# Binder side chains against the F50/F51 and K93 surfaces of a chalcone isomerase domain protein

The target is a bacterial chalcone isomerase domain-containing protein.

Target sequence: MKRIILTLLVVCSTLISQAQTTVSGVKVDNKLSIEGKSLTLNGAGVREKFFMDLYVGSLYVTKKSSDGNAIMNANESMAIKLNIISGMITSEKMISAINEGFENSTNKKTAPLKAKIDKFKGFFKEKINKGDVFIIGYTPEDGVVVYKNGTKKGSIDGLDFKKALFGIWLCNKPADDDLKAGMLGK

Starting binder: QRARRRRRAGSGEDARLARKLEEAIEALPPYPELQAQLRVAKERGDFDEARRLLMQNPEIMSEVMSQ

Predicted structure:
Amino acid sequence: MKRIILTLLVVCSTLISQAQTTVSGVKVDNKLSIEGKSLTLNGAGVREKFFMDLYVGSLYVTKKSSDGNAIMNANESMAIKLNIISGMITSEKMISAINEGFENSTNKKTAPLKAKIDKFKGFFKEKINKGDVFIIGYTPEDGVVVYKNGTKKGSIDGLDFKKALFGIWLCNKPADDDLKAGMLGK
Amino acid sequence: QRARRRRRAGSGEDARLARKLEEAIEALPPYPELQAQLRVAKERGDFDEARRLLMQNPEIMSEVMSQ
Repeated sequence: MKRIILTLLVVCSTLISQAQTTVSGVKVDNKLSIEGKSLTLNGAGVREKFFMDLYVGSLYVTKKSSDGNAIMNANESMAIKLNIISGMITSEKMISAINEGFENSTNKKTAPLKAKIDKFKGFFKEKINKGDVFIIGYTPEDGVVVYKNGTKKGSIDGLDFKKALFGIWLCNKPADDDLKAGMLGK
Repeated sequence: QRARRRRRAGSGEDARLARKLEEAIEALPPYPELQAQLRVAKERGDFDEARRLLMQNPEIMSEVMSQ
């Protein structure tokens, strides 16, 4: 009797955790698990350039916050998920955008991070197609980890690199102001 | 009452899209005919037409997206 009741409660709990929202035709999950860490959706937005929607970016954190500087600077687990929605994105354009992003997030002080930045760019060398999914995560134990379509591309240690990387989206000079606002739940 | 509701429902998102479209137009290299067409679409609130015009010019889009 009691065992059956406990089983039903566990099943109900797992069903509730599957709720989603839709942004630009992309289903954005309310939860994300990375390296064994459970994360909650903080918000999502659209990366746009020249009036073209390029990808949906969703931010996952351990505790919701509207403070981008606090999120990027904390030594806490987090992730950004990129759902590619444009066929105009190429590996070369993504790598160029990453370079510009690090220039802005570090106030042009990229030299101390050059080797780590080069390794990170290497995770985007393969052809990028519409519908591709990138997960860029961080845990204090594992460092920055990158997945493409569920395949782990690699990892990069260091809180200094983590701050610079997530600063691409979350610092005071972000890649896209509307995307940052969406990721912060605005 | 009706004017107020219509303004709020249309002006917020349409005004945001018009601002983003004007920013894109200003950032283009000197393509005066395309820019003029995009401004007409902006003034009409026809943002699907604006996207179609951009997509009909793939060489221009490739150039600006690489910068």

All the structures and binding outcomes below were computed; none was measured in a lab.

## Helix 4 beside K93

The first design carried one substitution, S62D, in the binder's helix 4. In the starting binder, S62 sat near the target's M88 and K93 but made only slight contact with either. Were the binder to take on S62D, the predicted result would be an improvement in binding. D62 formed a salt bridge with the target's K93. The likely reason is charge: an acid facing a lysine offers an attraction that a small neutral serine can't. D62 became part of the baseline.

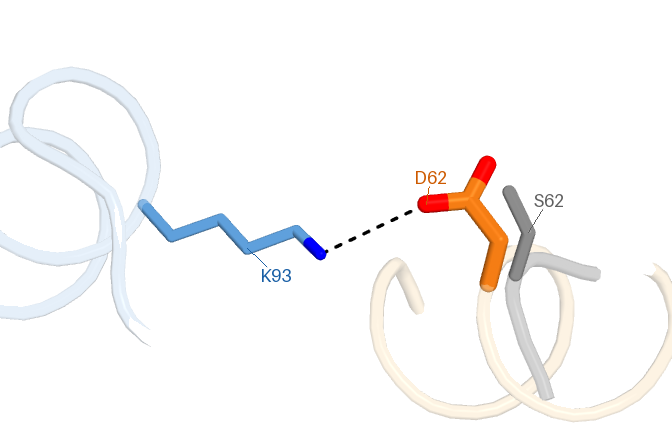
Close-up of S62D, with the old side chain in gray, the new one in orange and the target's K93 in blue; the old binder is laid onto the new pose. Throughout, dashed lines are the polar contacts of just the one model drawn; some don't hold up in repeat predictions, and the text doesn't count them.

The next design tested M65W, near the end of the same helix. M65 packed against the target's K49 and L54, and its backbone hydrogen-bonded to K49. Compared with the baseline, M65W was predicted to preserve affinity for the target. W65 still covered K49 and L54 and also reached M88 and K93, but the backbone hydrogen bond no longer appeared. A plausible reading is that the wider aromatic contact and the lost bond roughly offset each other. M65 stayed.

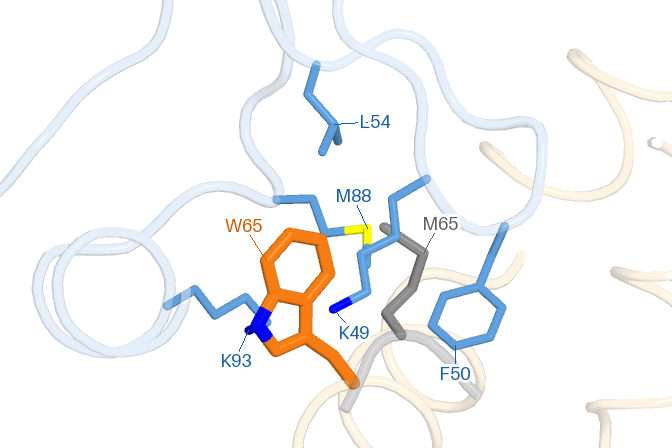
Close-up of M65W with the target's K49, F50, L54, M88 and K93.

## The N-terminal loop and the helices facing F50 and F51

R6I fell in the loop before helix 1, where R6 had no steady contact with the target. Against the baseline, the R6I variant tied on predicted affinity. I6 didn't touch the target either. Small packing gains showed up elsewhere, from A50 to the target's F51 and from M65 to its F50, without shifting the result. A residue this far from the target probably has little direct say in binding. R6 was kept.

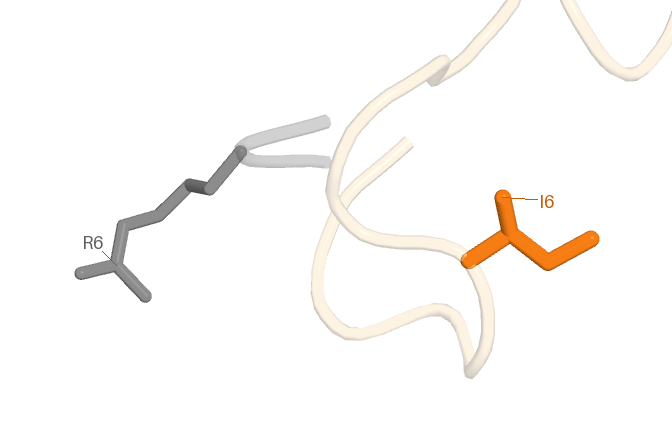
Close-up of R6I, with the old binder laid onto the new pose and no target residue close enough to be drawn.

The following design combined L17V on helix 1 with R51N and M55L on helix 3. L17 only grazed the target's F51, R51 packed against that same phenylalanine, and M55 packed on M52. Taken together, the three substitutions appeared in the model to disfavor binding, and by a wide margin. The variant had no reliable predicted pose, so its new contacts can't be read. One candidate cause is R51N, which swaps a long charged side chain for a short neutral one, but the design doesn't separate the three. None was kept.

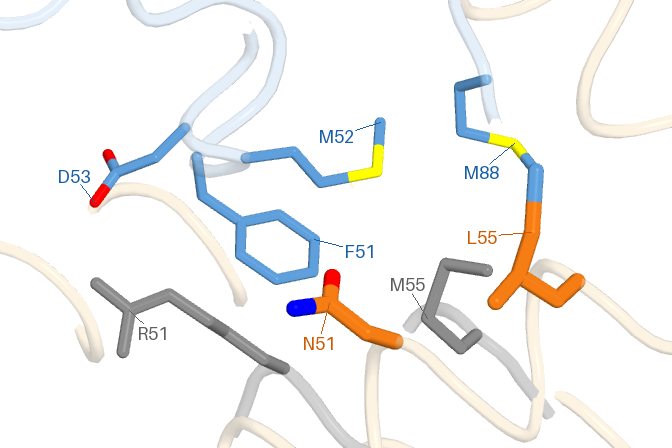
Close-up of R51N and M55L with the target's F51, M52, D53 and M88.

Next came R6E, A27V, L28M and D62K together. R6 was still clear of the target, A27 and L28 on helix 1 packed against the target's F50, and D62 held its salt bridge with K93. The combination appeared to impair predicted binding to the target, though less severely than the previous one. Again the pose was too uncertain to give contacts. D62K would put a lysine where an acid had faced the target's K93, so like charges may have repelled, but the other substitutions could have contributed. The baseline kept D62, along with the original residues at the other sites.

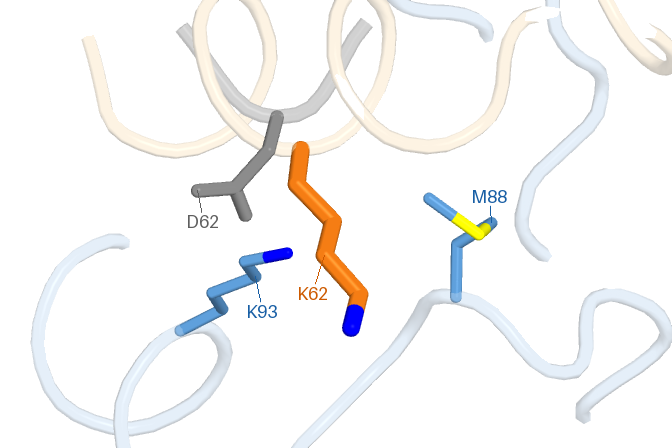
Close-up of D62K with the target's M88 and K93.

## The end of helix 4 and the tail after it

This design brought back M65W, now with L17E on helix 1 and S66Y in the C-terminal loop. L17 barely met the target's F51, M65 had its packing on K49 and L54 plus the backbone bond to K49, and S66 touched nothing steadily. Relative to the baseline, the trio strengthened the predicted association with the target. E17 packed on F51, and Y66 packed on S96. W65 covered K49, L54, M88 and K93, and its side chain hydrogen-bonded to the backbone of K93. The added aromatic contact probably helped, but M65W alone had been neutral, so the gain belongs to the group. E17, W65 and Y66 all joined the baseline.

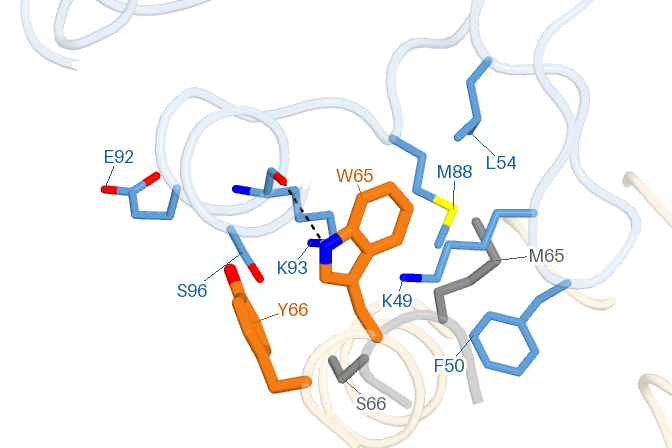
Close-up of M65W and S66Y with the target's K49, F50, L54, M88, E92, K93 and S96.

A3D, A27K, R51M and W65F were then made at once. A3 had no steady contact and A27 lightly touched the target's F50. R51 packed on F51 and M52, with a side-chain hydrogen bond to the backbone of F51, and W65 had the contacts just described. Were the binder to take on all four, the predicted result would be a large loss of binding. No dependable pose came out. Methionine and phenylalanine can't make the side-chain hydrogen bonds that R51 and W65 had made, which may be part of the cause. The baseline was unchanged.

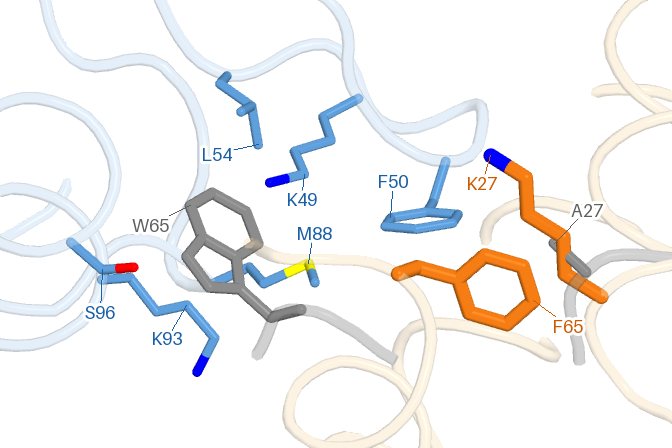
Close-up of W65F and A27K, with the variant laid onto the earlier design's pose, and the target's K49, F50, L54, M88, K93 and S96.

W65F was tried again, this time with R16M, E17N and Y66E. R16 on helix 1 had no steady contact in this baseline, E17 packed on the target's F51, W65 had its packing and its bond to K93, and Y66 sat on S96. Compared with the baseline, this set was predicted to reduce affinity sharply. Here the contacts were readable. N17 still packed on F51, and F65 kept the greasy contacts and added F50, but the bond to the K93 backbone was gone, and E66 no longer met S96. Those two losses are the likeliest explanation, though the design can't say which mattered more. All four were dropped.

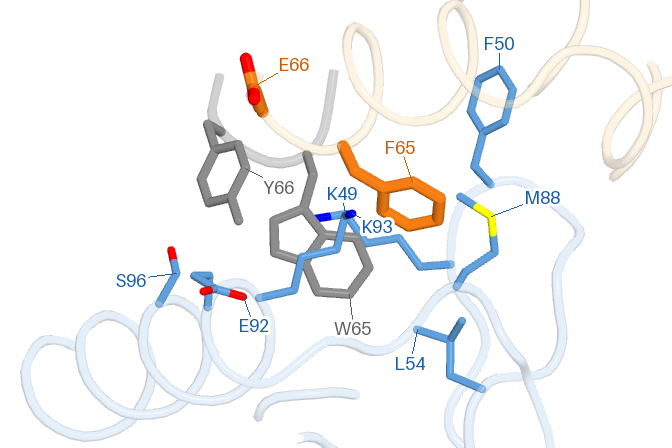
Close-up of W65F and Y66E with the target's K49, F50, L54, M88, E92, K93 and S96.

## Helix 3 against F51 and M52

R51F was made alone. The binder's R51 packed on the target's F51 and M52 and hydrogen-bonded through its side chain to the backbone of F51. Against the baseline, the R51F variant lost heavily on predicted affinity. It had no trustworthy pose, so there are no new contacts to describe. Phenylalanine can still pack, but it has neither arginine's charge nor its hydrogen-bonding ability, and that is the probable cost. R51 stayed.

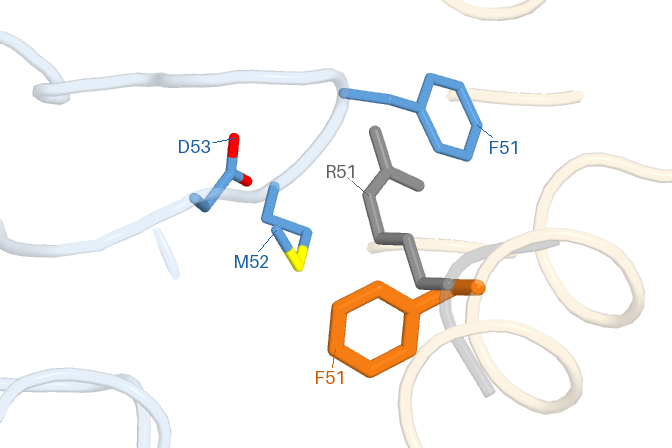
Close-up of R51F with the target's F51, M52 and D53.

The next design paired P30Q, in the loop after helix 1, with L54I on helix 3. P30 had no steady target contact, while L54 packed on the target's F51 and M52. Taken together, the two appeared to favor binding in the prediction. Q30 touched nothing steadily, and I54 kept both of L54's contacts. Around them, M61 and W65 moved from packing on M88 to packing on M52, Y66 gained packing on K93, and R51 lost its contact with M52. These shifts don't clearly explain the gain or divide it between the two substitutions. Q30 and I54 entered the baseline.

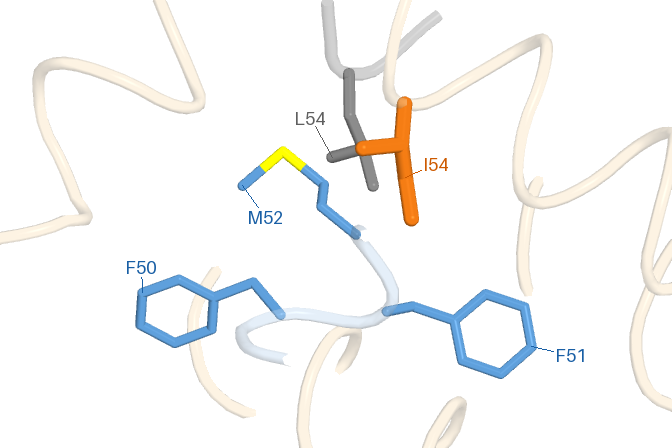
Close-up of L54I with the target's F50, F51 and M52.

G10S was a single change in the N-terminal loop, at a glycine with no steady contact. It appeared to have no effect on predicted binding to the target. S10 made no steady contact either, which fits a position away from the interface. G10 was retained.

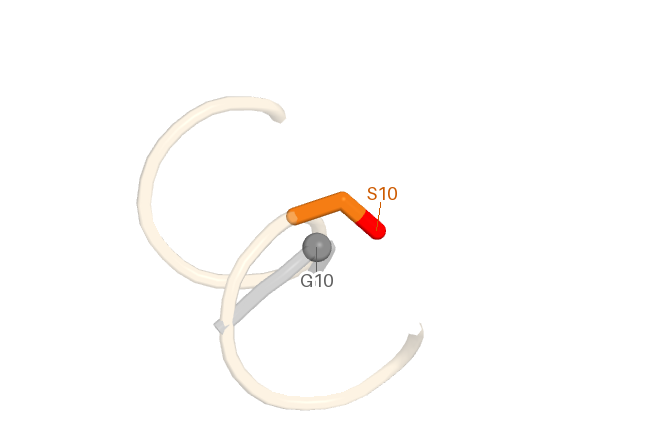
Close-up of G10S, with no target residue close enough to be drawn.

I54F and W65Y came next as a pair. I54 packed on the target's F51 and M52. W65 packed on K49, M52, L54 and K93, and its backbone hydrogen-bonded to K49. Relative to the baseline, the pair greatly weakened the predicted association with the target. F54 held the same contacts as I54. Y65 kept the backbone bond but packed only on K49 and K93, even as M61 regained M88 and the side chain of Y66 hydrogen-bonded to the K93 backbone. Tyrosine's smaller ring system, with less cover over M52 and L54, is a reasonable suspect, but I54F wasn't tested separately. Both were discarded.

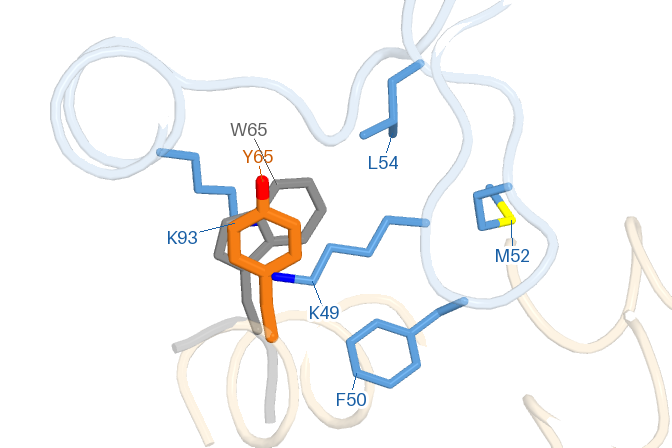
Close-up of W65Y with the target's K49, F50, M52, L54 and K93.

## Helix 1 and D178

This design combined A9L in the N-terminal loop with D14R, R16N and E23V on helix 1. Only R16 had a steady contact, a salt bridge with the target's D178. Were the binder to take on all four, the predicted result would be an improvement in binding. N16 replaced the salt bridge with a hydrogen bond to D178, while L9, R14 and V23 made no steady contact, and Y66 lost its packing on K93. The contacts don't account for the gain, and it can't be assigned to any one substitution. All four were carried forward.

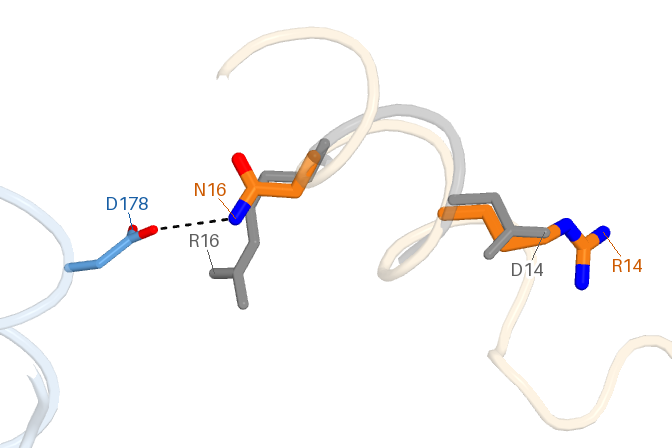
Close-up of R16N and D14R with the target's D178.

E17L, K20A and R51M followed. E17 packed on the target's F51. K20 packed on E48 and F51 and formed a salt bridge with D178. R51 packed on F51 and had a salt bridge with the target's D53. Compared with the baseline, the trio was predicted to reduce affinity by a large amount. The pose was unreliable. K20A and R51M both remove positive charges that had faced target acids, which probably hurt, though their shares can't be told apart. The baseline stood.

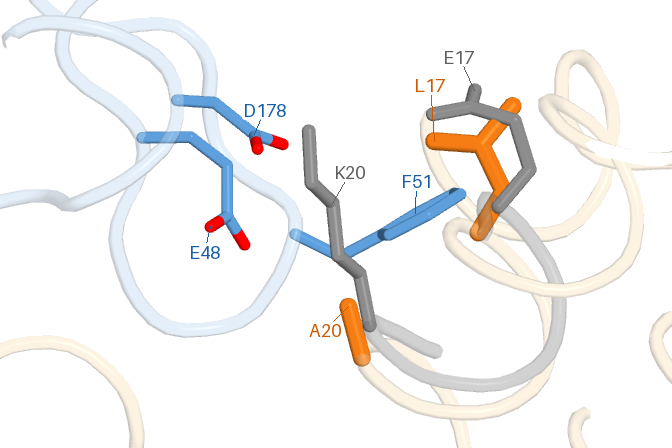
Close-up of K20A and E17L, with the variant laid onto the earlier design's pose, and the target's E48, F51 and D178.

The next set was E17Y, R51F, P58M and D62W. E17 and R51 had the contacts just given, P58 on helix 4 packed on the target's M88, and D62 held its salt bridge with K93. Against the baseline, this variant lost badly on predicted affinity, again without a usable pose. R51F and D62W each swap a charged partner of the target for a neutral ring. R51F had also been costly alone, in an earlier baseline, so it may account for much of the drop. None was kept.

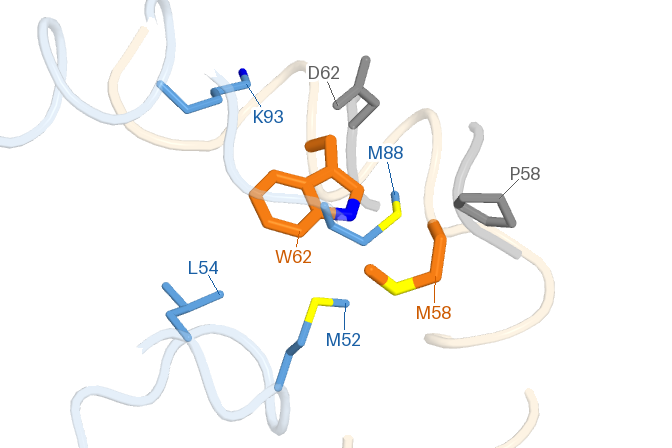
Close-up of D62W and P58M with the target's M52, L54, M88 and K93.

## The turn between helices 1 and 2

L28V, at the end of helix 1, was combined with P29A in the loop that follows. Neither old residue had a steady target contact in this baseline. Taken together, they appeared to favor binding in the prediction. V28 and A29 didn't touch the target steadily either. The one change seen was that W65 regained packing on M88, which is thin evidence for a cause. V28 and A29 joined the baseline.

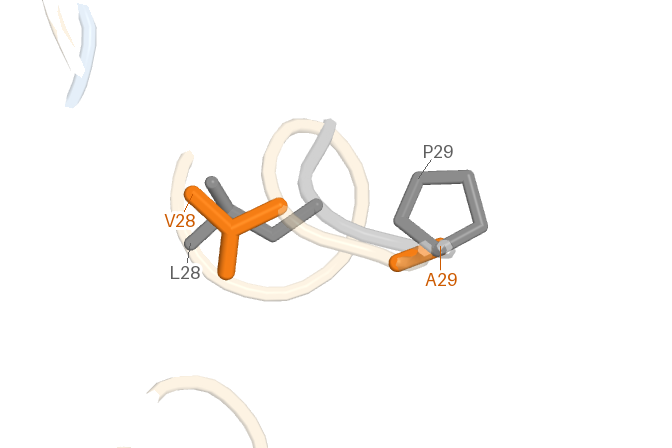
Close-up of L28V and P29A, with no target residue close enough to be drawn.

G10S then returned alongside L34F on helix 2, both at sites without steady contact. The pair appeared to impair predicted binding to the target. S10 and F34 stayed clear of it, but M61 and W65 both lost their packing on M52. Since G10S had been neutral alone in an earlier baseline, the bulkier F34 is the likelier source, perhaps acting through the binder's own packing. Neither was adopted, so the design carrying V28 and A29 was the overall best, with predicted binding far better than the starting binder's.

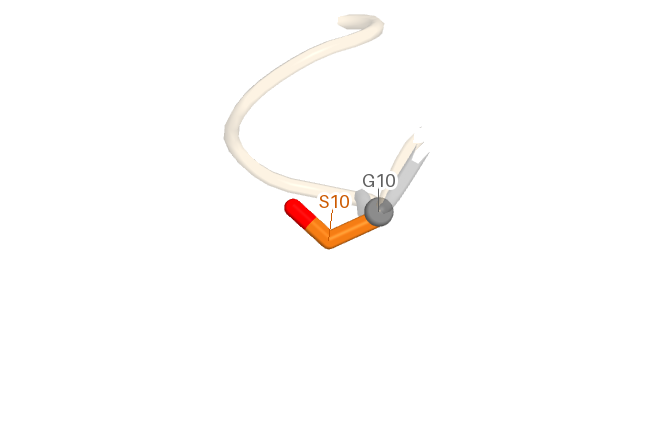
Close-up of G10S, with the old binder laid onto the new pose and no target residue close enough to be drawn.

Final binder: QRARRRRRLGSGERANEARKLEVAIEAVAQYPELQAQLRVAKERGDFDEARRLIMQNPEIMDEVWYQ

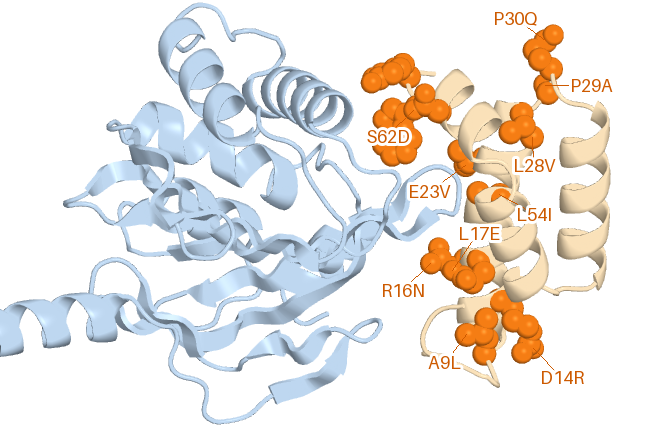
The whole final complex, with the target in pale blue, the binder in pale orange and the side chains that differ from the start as orange spheres.

## What this target wants from a binder

The predictions favor a greasy surface over the target's F50 and F51, with charged side chains placed around it. In the final model, L21, F47 and A50 cover F51, while V23, A24, A27 and V64 cover F50. A27 is best left small: valine and lysine there both appeared in losing groups, though never alone.

Position 51 gives the firmest warning. It should stay arginine, since phenylalanine alone was predicted to be very costly, and asparagine and methionine appeared only in designs that fared badly. K20 pairs with D178 and is worth keeping, although its loss was tested only in company. N16 also serves D178, by a hydrogen bond.

At position 62 the predictions favor an acid facing K93. S62D helped by itself, and both lysine and tryptophan there came in losing groups. At 65, tryptophan looks best in the later baselines, where phenylalanine and tyrosine turned up only in losing combinations, but it was neutral when first tried alone. Y66 adds packing on S96, and its one replacement, glutamate, was in a losing group.

Position 17 is less certain. Glutamate arrived with a winning group, and the later replacements all sat in losing ones, yet its contact with F51 doesn't show why. Isoleucine at 54 has similar support, and phenylalanine there is best avoided.

Away from the interface, R6I and G10S changed nothing alone. Distance doesn't make a site safe, though: the design with L34F lost ground without F34 touching the target.